An arginine projecting from a helix marked one side of the site studied on the ATP-dependent RNA helicase RhlE from Pseudomonadota. The site also took in a short strand, its neighboring loops and a helix bearing both acidic and nonpolar side chains. All structures and effects on binding described here were computed by a predictive model, not measured.

The target sequence, possibly a single domain of the protein, was: MYAALPRKRQTLLFSATFSDQIRVLAGLALNDPLTVEVSPRNATATSVKQWLVPVDKKRKEDLFCHLLRKQRWTQVLVFAKTRNGVDQLVERLLAEGVNADGIHGDRPQATRQRALDSFKAREIQVLVATDVAARGLDIDDLPLVVNLDLPIVAEDYVHRIGRTGRAGNKGEAISLVCADEVQLLASIEVLTRQTLPRHEEPDFIPDHRVPMTDASGQVIKKPKKPKKPKENSAKRGLGRWMDSSEAGNAEPTVKAVRKVPSFNGGPRKRKP

The starting binder was a nanobody: EVQLVESGGGLVQAGGSLRLSCVASGIKILYADMAWYRQPPGNERDWVATIYLSNTDYADSVKGRFTVSRDNAKNTLYLQMNSLEPEDTATYYCWDEDNDIWGQGTLVTVSS

Folding the sequences together gives this model.
Amino acid sequence: MYAALPRKRQTLLFSATFSDQIRVLAGLALNDPLTVEVSPRNATATSVKQWLVPVDKKRKEDLFCHLLRKQRWTQVLVFAKTRNGVDQLVERLLAEGVNADGIHGDRPQATRQRALDSFKAREIQVLVATDVAARGLDIDDLPLVVNLDLPIVAEDYVHRIGRTGRAGNKGEAISLVCADEVQLLASIEVLTRQTLPRHEEPDFIPDHRVPMTDASGQVIKKPKKPKKPKENSAKRGLGRWMDSSEAGNAEPTVKAVRKVPSFNGGPRKRKP
Amino acid sequence: EVQLVESGGGLVQAGGSLRLSCVASGIKILYADMAWYRQPPGNERDWVATIYLSNTDYADSVKGRFTVSRDNAKNTLYLQMNSLEPEDTATYYCWDEDNDIWGQGTLVTVSS
């Protein structure tokens, strides 16, 4: 019944509702020990509960909206990889009646400041941002950060989660991770010197399993299964298929590069 | 620079429906604080509807008959007008509150 209220008042109503959801989520997170309590370099000194939910790439927005409703999140900073990803999630949230806003480089400074001010005032429940747009913004002491996409640069993960749990407040960082992101995950776990706990969400168990990783940053690979082709343009890979560029794309060796041709048709190994 | 261009006006009989469009450039309609106003002949402009993020609001005279919406892919604001009455006859304008920019308007005439 938002039509009877001023726009700003509807925001307040949603905030009160989501406050209870955050409290329930914190109790159900079940991560008593903080995984980033003590780290060598680049670690935060703050207490931040960190965990991830494995999910198929194309279901990430569905999963976020599901968790938002189920866990009743009331103030959430969400990081997306691209400006289009920011806009898409914001559009989705607005269509579901959630007050959300987005910040990225295509927006004028004044409108980005309004989005930030509204978020701090809890008039906007979900703020979606790219790493670039979030740099230098005064956003701290948040109860929850969600990584819709893992950052390409592992150090950005530390900057992202440093926005929650500061000044002695408990914080939480949840990452939605798809199989294509396993190398990014490994880099983050090396940097933070810990393995992020994984919690599957019912109804969102991924078709493309996120490979396991270990504390040394190695990806524990299983034999590759054939993937259904999707716009898999020949071997361009965005890196998920190959960590280093294509130096290994040499010839006669092409068969060598597909060393695992044993099961046929090498999957991609490339920068994503 | 922000520009707004309305279209979709015309002559319609009472009880009919019409959809107005407002194509925006220089802003993203997804994030914009937008409104529809109308100016009946010989009168001042009256507020019709607003949309900002997830919030919409309507003047009492149009509530239940008019619906404001967006198509973000086309960067376009819409006003769906149903059950039109002769009193709805006006030039309709879209307005960008943040930049205080008005479109040129589109005339709607509702015949009895």
């Amino acid at each position: 019944m938002y039509a009877a209220l001023p726009r700003k008042r509807q925001t307040l109503l949603f905030s009160a509702t989501f406050s209870d959801q955050i409290r329930v989520l914190a109790g159900l997170a079940l991560n008593d020990p903080l995984t980033v309590e003590v780290s060598p370099r680049n670690a935060t000194a703050t207490s931040v509960k960190q965990w991830l939910v494995p999910v198929d790439k194309k279901r990430k927005e569905d999963l976020f909206c599901h968790l938002l409703r189920k866990q009743r999140w009331t103030q959430v900073l969400v990081f997306a990889k691209t400006r289009n990803g920011v806009d898409q999630l914001v559009e989705r949230l607005l269509a579901e009646g959630v007050n959300a806003d987005g910040i990225h480089g295509d927006r004028p400074q004044a409108t980005r400041q309004r989005a930030l001010d509204s978020f701090k005032a809890r008039e906007i429940q979900v703020l979606v941002a790219t790493d670039v747009a979030a740099r230098g913004l005064d956003i701290d002491d948040l109860p929850l950060v969600v990584n819709l996409d893992l950052p390409i640069v592992a150090e950005d993960y530390v900057h992202r989660i440093g926005r929650t749990g500061r000044a002695g407040n408990k914080g939480e960082a949840i990452s939605l991770v798809c199989a294509d992101e396993v190398q990014l995950l490994a880099s983050i776990e090396v940097l933070t010197r810990q393995t992020l706990p994984r919690h599957e969400e019912p109804d969102f168990i991924p078709d493309h399993r996120v490979p396991m990783t270990d504390a040394s940053g190695q990806v524990i690979k299983k034999p590759k299964k054939p993937k259904k082709p999707k716009e898999n343009s020949a071997k361009r890979g965005l890196g998920r298929w190959m960590d280093s560029s294509e130096a290994g794309n040499a010839e006669p060796t092409v068969k060598a590069v597909r060393k695992v041709p044993s099961f046929n048709g090498g999957p991609r190994k490339r920068k994503p | 620079e922000v520009q707004l261009v309305e279209s979709g006006g015309g002559l319609v009989q009472a009880g009919g429906s019409l959809r107005l469009s407002c194509v925006a450039s220089g802003i993203k309609i997804l994030y914009a604080d937008m409104a529809w106003y109308r100016q009946p002949p010989g009168n001042e402009r009256d507020w019709v509807a607003t949309i900002y993020l997830s919030n919409t609001d309507y003047a009492d005279s149009v509530k239940g008959r008019f619906t404001v919406s967006r198509d973000n892919a086309k960067n376009t604001l819409y006003l769906q007008m149903n059950s039109l009455e002769p009193e709805d006859t006006a030039t309709y304008y879209c307005w960008d509150e943040d930049n205080d920019i008005w479109g040129q308007g589109t005339l709607v005439t509702v015949s009895s």

Residues were numbered sequentially along each chain, not by an antibody scheme. Each step made one replacement in the running best, initially the starting design, and was judged against it.

The first step changed aspartate 98 to asparagine in CDR3, where the aspartate formed a salt bridge with the target's helical arginine, Arg114. The replacement was predicted to destabilize the complex and was dropped. Asn98 only grazed the arginine, suggesting that the charge had mattered. In the shifted pose, binder Asp33 took over the salt bridge, but binder Tyr52 lost its hydrogen bond to Arg114 and binder Tyr31 left target Asp101.

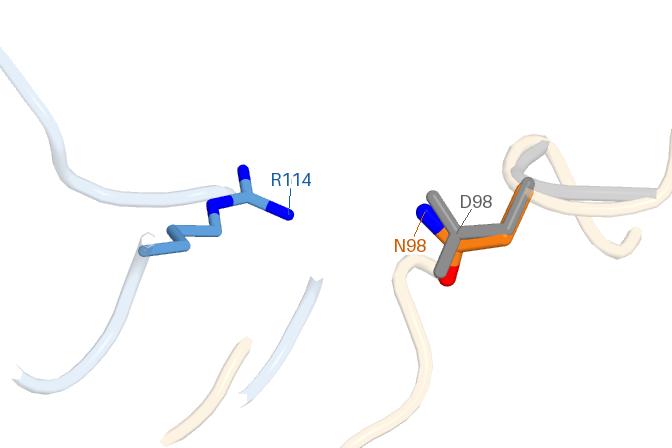
Aspartate 98 to asparagine near target Arg114, with the old binder laid onto the new pose, the old side chain gray, the new one orange and the target blue. Only one of the repeated predictions is pictured each time, with dashes for its possible hydrogen bonds; a bond that most other predictions lack is treated as absent in the text.

Next came tyrosine 31 to threonine in CDR1. The tyrosine hydrogen-bonded to target Asp87 and also lay against Val90, Asp101, Gly102 and Arg107. The predicted loss was large, and the model could not place the variant reliably. Threonine kept a hydroxyl but was probably too short to span helix, strand and loop.

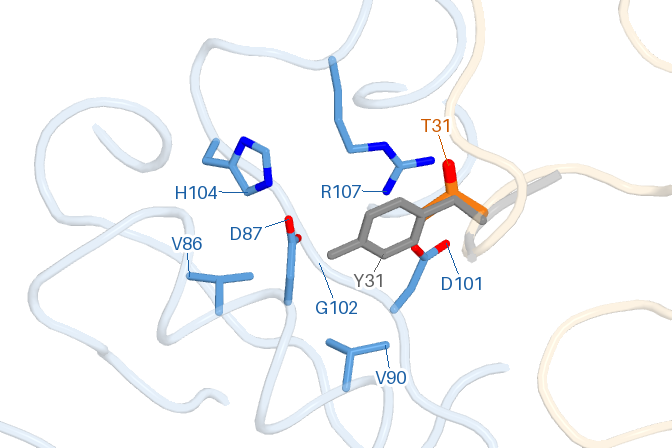
Tyrosine 31 to threonine, laid onto the earlier pose, among target residues including Asp87, Val90 and Arg107.

The third step changed lysine 28 to isoleucine in CDR1, removing a salt bridge with target Asp87. The variant was expected to be a stronger binder and became the running best. The pose shifted, bringing Ile28 against target loop residue Asp106 and binder Leu30 against target Leu94. Binder Asn72 exchanged its hydrogen bond to target Glu91 for one involving backbone, while binder Asp71 approached that like-charged glutamate. The added packing may have outweighed both this repulsion and the lost salt bridge.

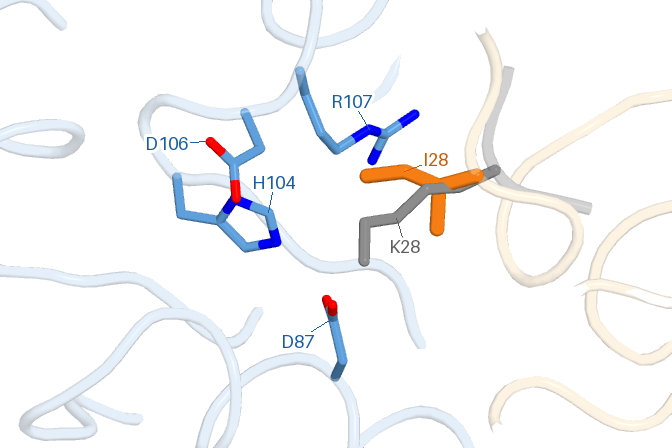
Lysine 28 to isoleucine, with target Asp87, His104, Asp106 and Arg107.

In CDR2, serine 54 to tyrosine replaced a residue that hydrogen-bonded to target loop residue Asn99. By the model, this design was far less likely to bind. No dependable pose emerged, possibly because the large, rigid ring could not fit beside the target helix.

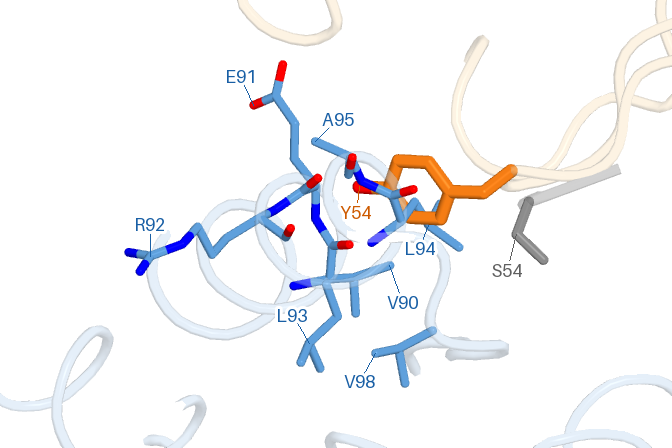
Serine 54 to tyrosine, laid onto the earlier pose, near target residues including Glu91, Leu94 and Val98.

Changing aspartate 98 to isoleucine again removed the CDR3 salt bridge with target Arg114. The result was a predicted loss. Ile98 rested against target Thr111 and Arg114 in a shifted pose, and binder Asp33 again paired with the arginine. Target Glu91 lost both its backbone hydrogen bond with binder Asn72 and its proximity to binder Asp71. Nonpolar contact from position 98 apparently did not repay the missing charge.

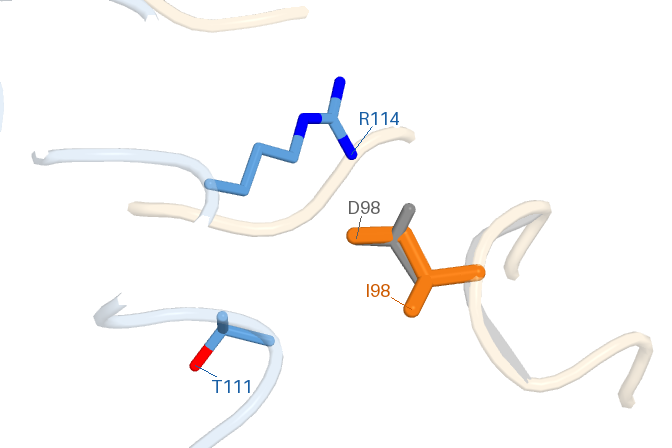
Aspartate 98 to isoleucine beside target Thr111 and Arg114, with the old binder laid onto the new pose.

The sixth step changed leucine 53 to glycine in CDR2, where the leucine lay against target Leu94 and Asp101. This was predicted to destabilize the complex severely, and the binder's position became uncertain. Glycine probably left a gap between helix and strand, and may also have loosened the binder's loop.

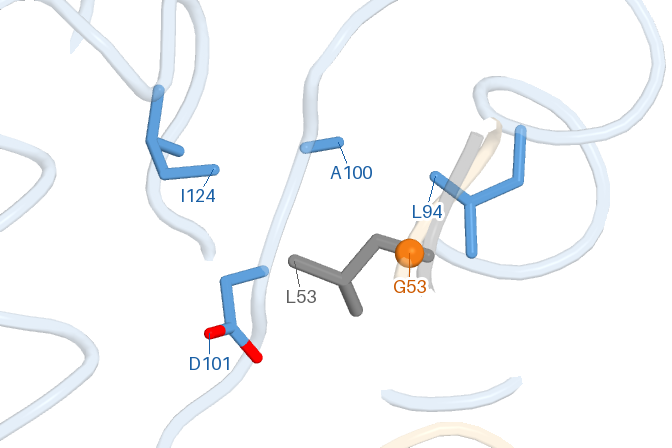
Leucine 53 to glycine, laid onto the earlier pose, with target Leu94, Ala100, Asp101 and Ile124.

Serine 54 to leucine removed the binder hydroxyl at the position that hydrogen-bonded to target Asn99. A predicted gain followed, and Leu54 was carried forward with Ile28. The leucine settled against target Leu94, Gly97 and Asn99, a patch that seemed to suit a nonpolar side chain smaller and more adaptable than tyrosine. Binder Leu30 left Leu94, while binder Asn72 recovered its original hydrogen bond to target Glu91. Binder Asp71 moved away from that glutamate, perhaps easing repulsion.

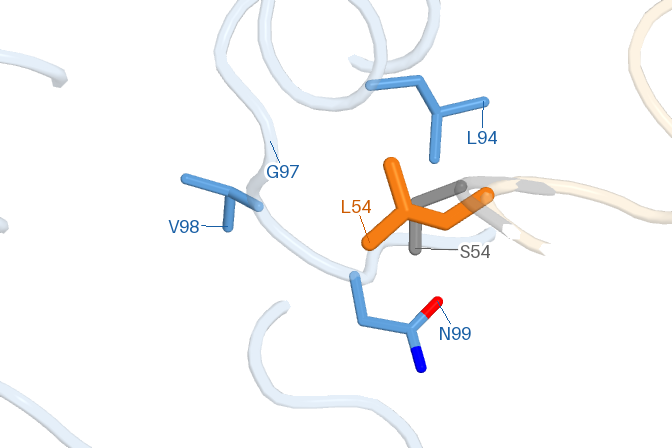
Serine 54 to leucine, with target Leu94, Gly97, Val98 and Asn99.

The eighth step changed tyrosine 52 to alanine in CDR2. The tyrosine both lay against target Arg114 and hydrogen-bonded to it. The variant was expected to be a weaker binder and was set aside. Ala52 made no lasting contact. As the binder shifted, its Leu54 moved from target Leu94 and Gly97 to Ile124, and its Tyr31 left target Val90. The ring at position 52 may therefore have helped to keep its neighbors in register.

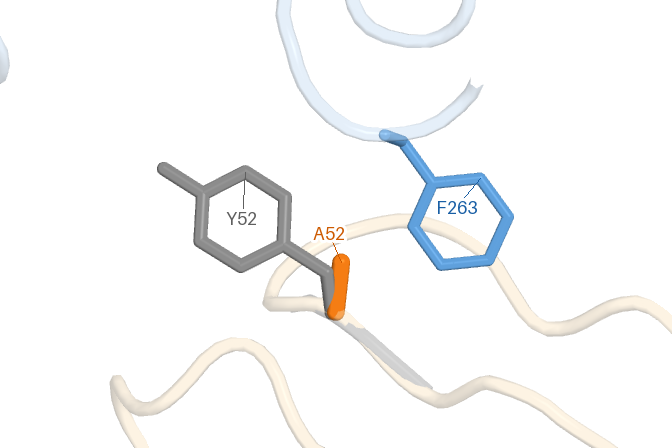
Tyrosine 52 to alanine, with target Phe263 drawn and the old binder laid onto the new pose.

Tyrosine 31 to leucine returned to the CDR1 ring that reached from target Asp87 to Arg107. The model rated binding much less likely and gave no trustworthy pose. Nonpolar bulk alone seemed unable to stand in for a flat ring with a hydrogen-bonding tip.

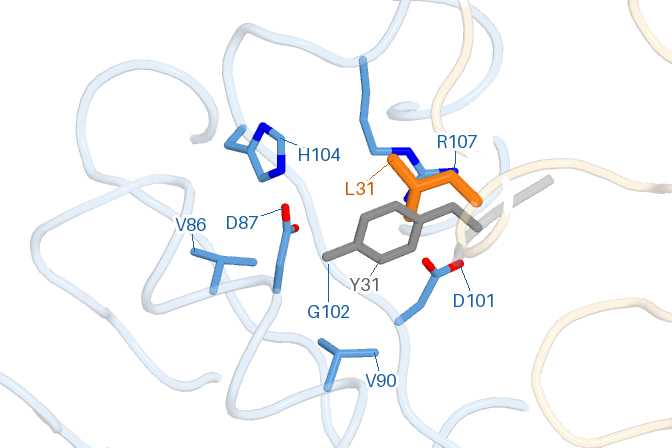
Tyrosine 31 to leucine, laid onto the earlier pose, among target residues including Asp87, Gly102 and Arg107.

The tenth step, tyrosine 52 to isoleucine, again removed the binder ring beside target Arg114. It produced a large predicted loss, with no clear placement of the binder. Isoleucine could not supply the hydrogen bond, and its branching near the backbone may have imposed a strain that alanine did not.

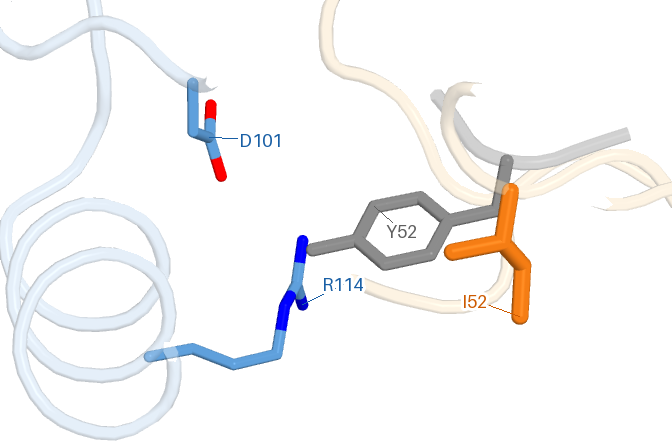
Tyrosine 52 to isoleucine, with target Asp101 and Arg114.

Leucine 53 to methionine was a conservative replacement at the binder's contact with target Leu94 and Asp101. A much weaker binder was expected. Without a reliable pose, contacts could not explain the result, although the site may have needed leucine's branched shape as well as its hydrophobicity.

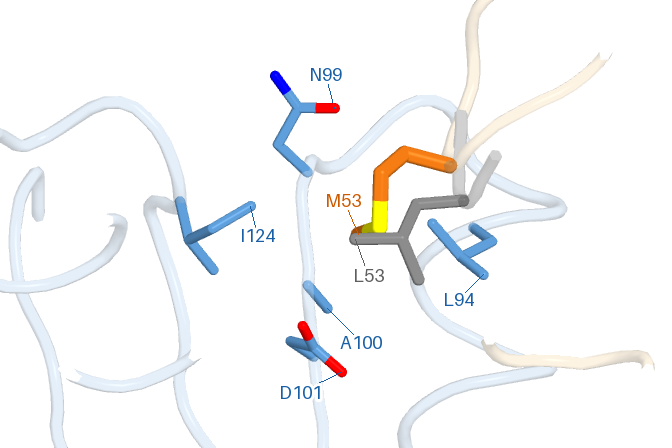
Leucine 53 to methionine, near target residues including Leu94, Asp101 and Ile124.

The twelfth step changed leucine 54 to threonine, where the binder rested on target Leu94, Gly97 and Asn99. This was predicted to destabilize the complex greatly. Thr54 touched the same residues and added a hydrogen bond to Asn99, but the pose moved and binder Ile28 lost target Asp106. As with serine, a small polar side chain appeared inferior to leucine, though the contacts hardly accounted for the size of the loss.

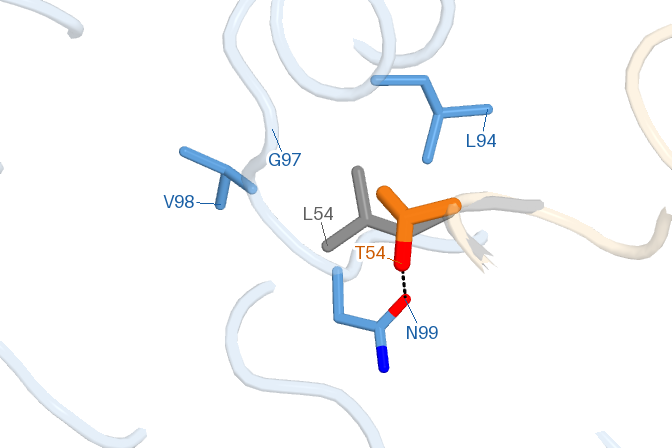
Leucine 54 to threonine beside target Leu94, Gly97, Val98 and Asn99, with the old binder laid onto the new pose.

Leucine 53 to alanine shortened the binder side chain lying against target Leu94 and Asp101. The design was far less likely to bind, by the model, and its pose was unresolved. Because alanine lacks glycine's unusual flexibility, lost packing was the simpler explanation for both results.

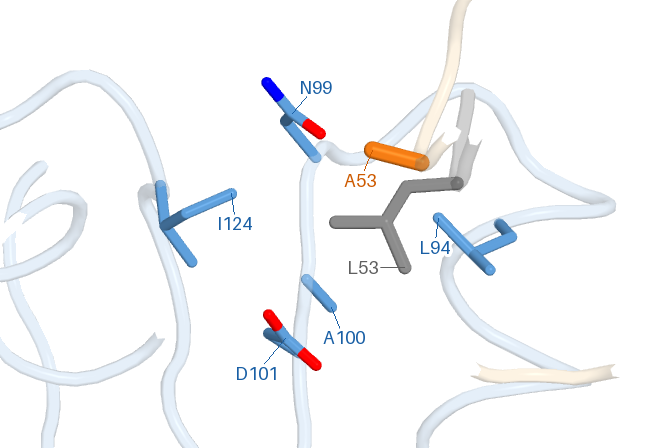
Leucine 53 to alanine, laid onto the earlier pose, near target residues including Leu94, Asp101 and Ile124.

The next replacement, isoleucine 28 to alanine, trimmed the CDR1 residue that touched target Asp106. The predicted loss was large. Ala28 had no persistent partner, and in the altered pose binder Tyr52 hydrogen-bonded to target Asp101 while binder Leu54 reached target Val98. These additions did not compensate, suggesting that bulk at position 28 helped to seat the loop.

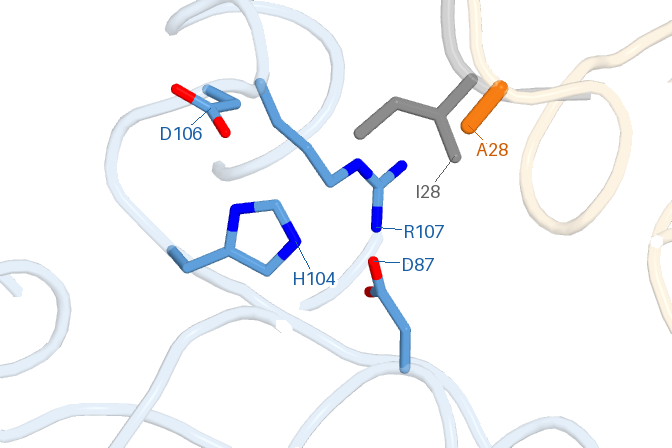
Isoleucine 28 to alanine, with target Asp87, His104, Asp106 and Arg107.

Tyrosine 52 to glutamate put an acid in place of the binder ring that lay against target Arg114 and hydrogen-bonded to it. The variant was expected to be a far weaker binder, and the model found no convincing arrangement. A charge complementary to arginine was apparently no substitute for the aromatic surface here.

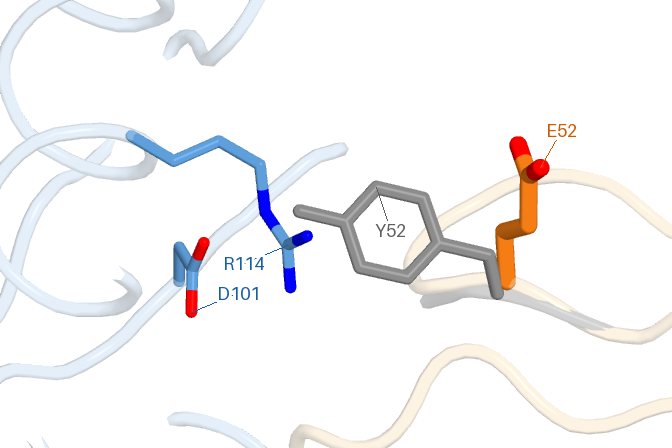
Tyrosine 52 to glutamate, laid onto the earlier pose, with target Asp101 and Arg114.

The sixteenth step changed tyrosine 31 to glutamate, at the binder's hydrogen bond to target Asp87 and its contact with the adjacent strand. Severe destabilization was predicted, again without a settled pose. Like threonine and leucine, glutamate lacked the ring, and target Asp87 and Asp101 probably repelled its charge as well.

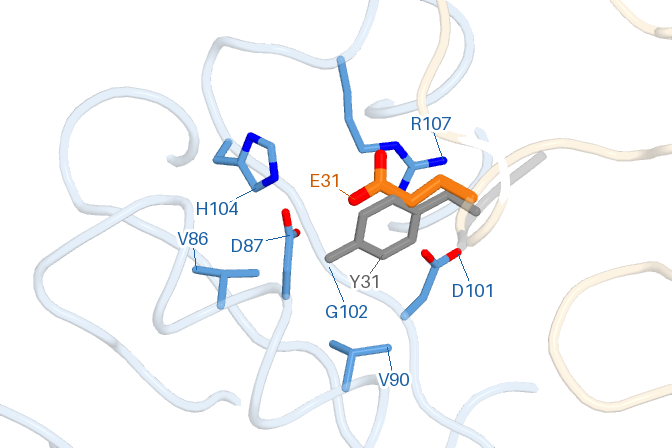
Tyrosine 31 to glutamate, laid onto the earlier pose, among target residues including Asp87, Asp101 and Arg107.

Aspartate 33 to isoleucine altered a CDR1 residue that had no consistent target contact in the running best. The replacement was predicted to stabilize the complex and was kept. The pose adjusted, and Ile33 lay against target Arg114, while binder Tyr52 and Asp98 retained their interactions with it. With Asp98 already supplying a countercharge, nonpolar contact with the arginine was plausibly worth more than another nearby acid.

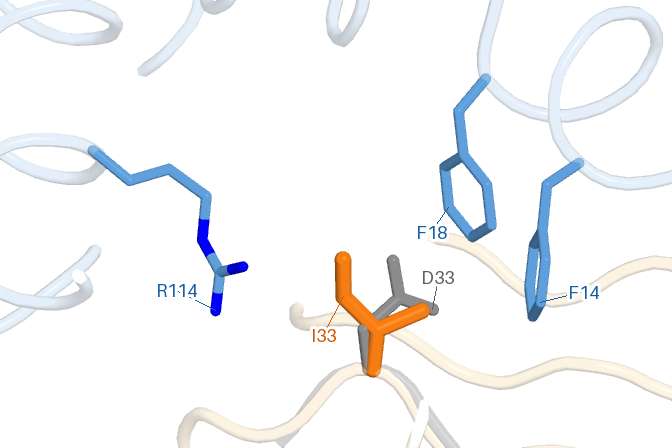
Aspartate 33 to isoleucine with target Phe14, Phe18 and Arg114, the old binder laid onto the new pose.

The best design overall combined lysine 28 to isoleucine, serine 54 to leucine and aspartate 33 to isoleucine. Its interface was modelled with confidence, and it was expected to be a much stronger binder than the starting nanobody.

Its sequence was: EVQLVESGGGLVQAGGSLRLSCVASGIIILYAIMAWYRQPPGNERDWVATIYLLNTDYADSVKGRFTVSRDNAKNTLYLQMNSLEPEDTATYYCWDEDNDIWGQGTLVTVSS

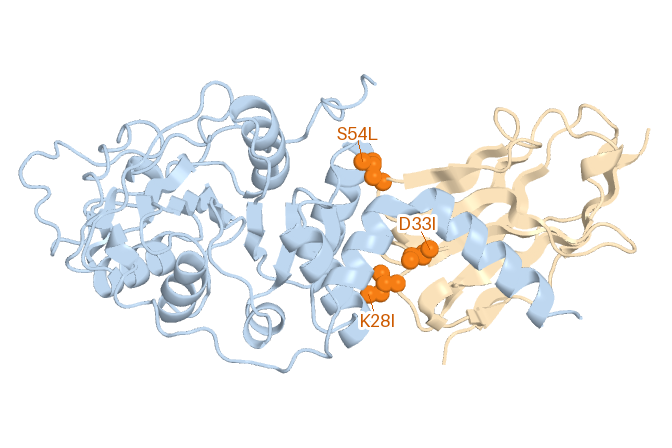
The whole final complex, with the target pale blue, the binder pale orange and the side chains that differ from the start as orange spheres.

Taken together, the predictions favored a binder that surrounded target Arg114 with complementary chemistry: a tyrosine at position 52 for packing and hydrogen bonding, an aspartate at 98 for the salt bridge and an isoleucine at 33 for nonpolar contact. Across the acidic helix and the strand, they favored binder Tyr31 reaching target Asp87, and leucines at binder positions 53 and 54 against target Leu94. Isoleucine was preferred at binder position 28, although its contact with target Asp106 was not evident in the final complex, so its role may have been indirect. Binder Leu30 and framework Asn72 also met the target at Glu91, but neither was varied.

The predictions disfavored giving up either tyrosine for the small, aliphatic or acidic residues tried, shortening or reshaping binder Leu53, neutralizing binder Asp98, trimming position 28 to alanine, and placing a small polar residue or a tyrosine at 54. Polar contacts were not favored for their own sake: at binder positions 28 and 54, a branched nonpolar side chain was predicted to serve better than the salt bridge or hydrogen bond it displaced.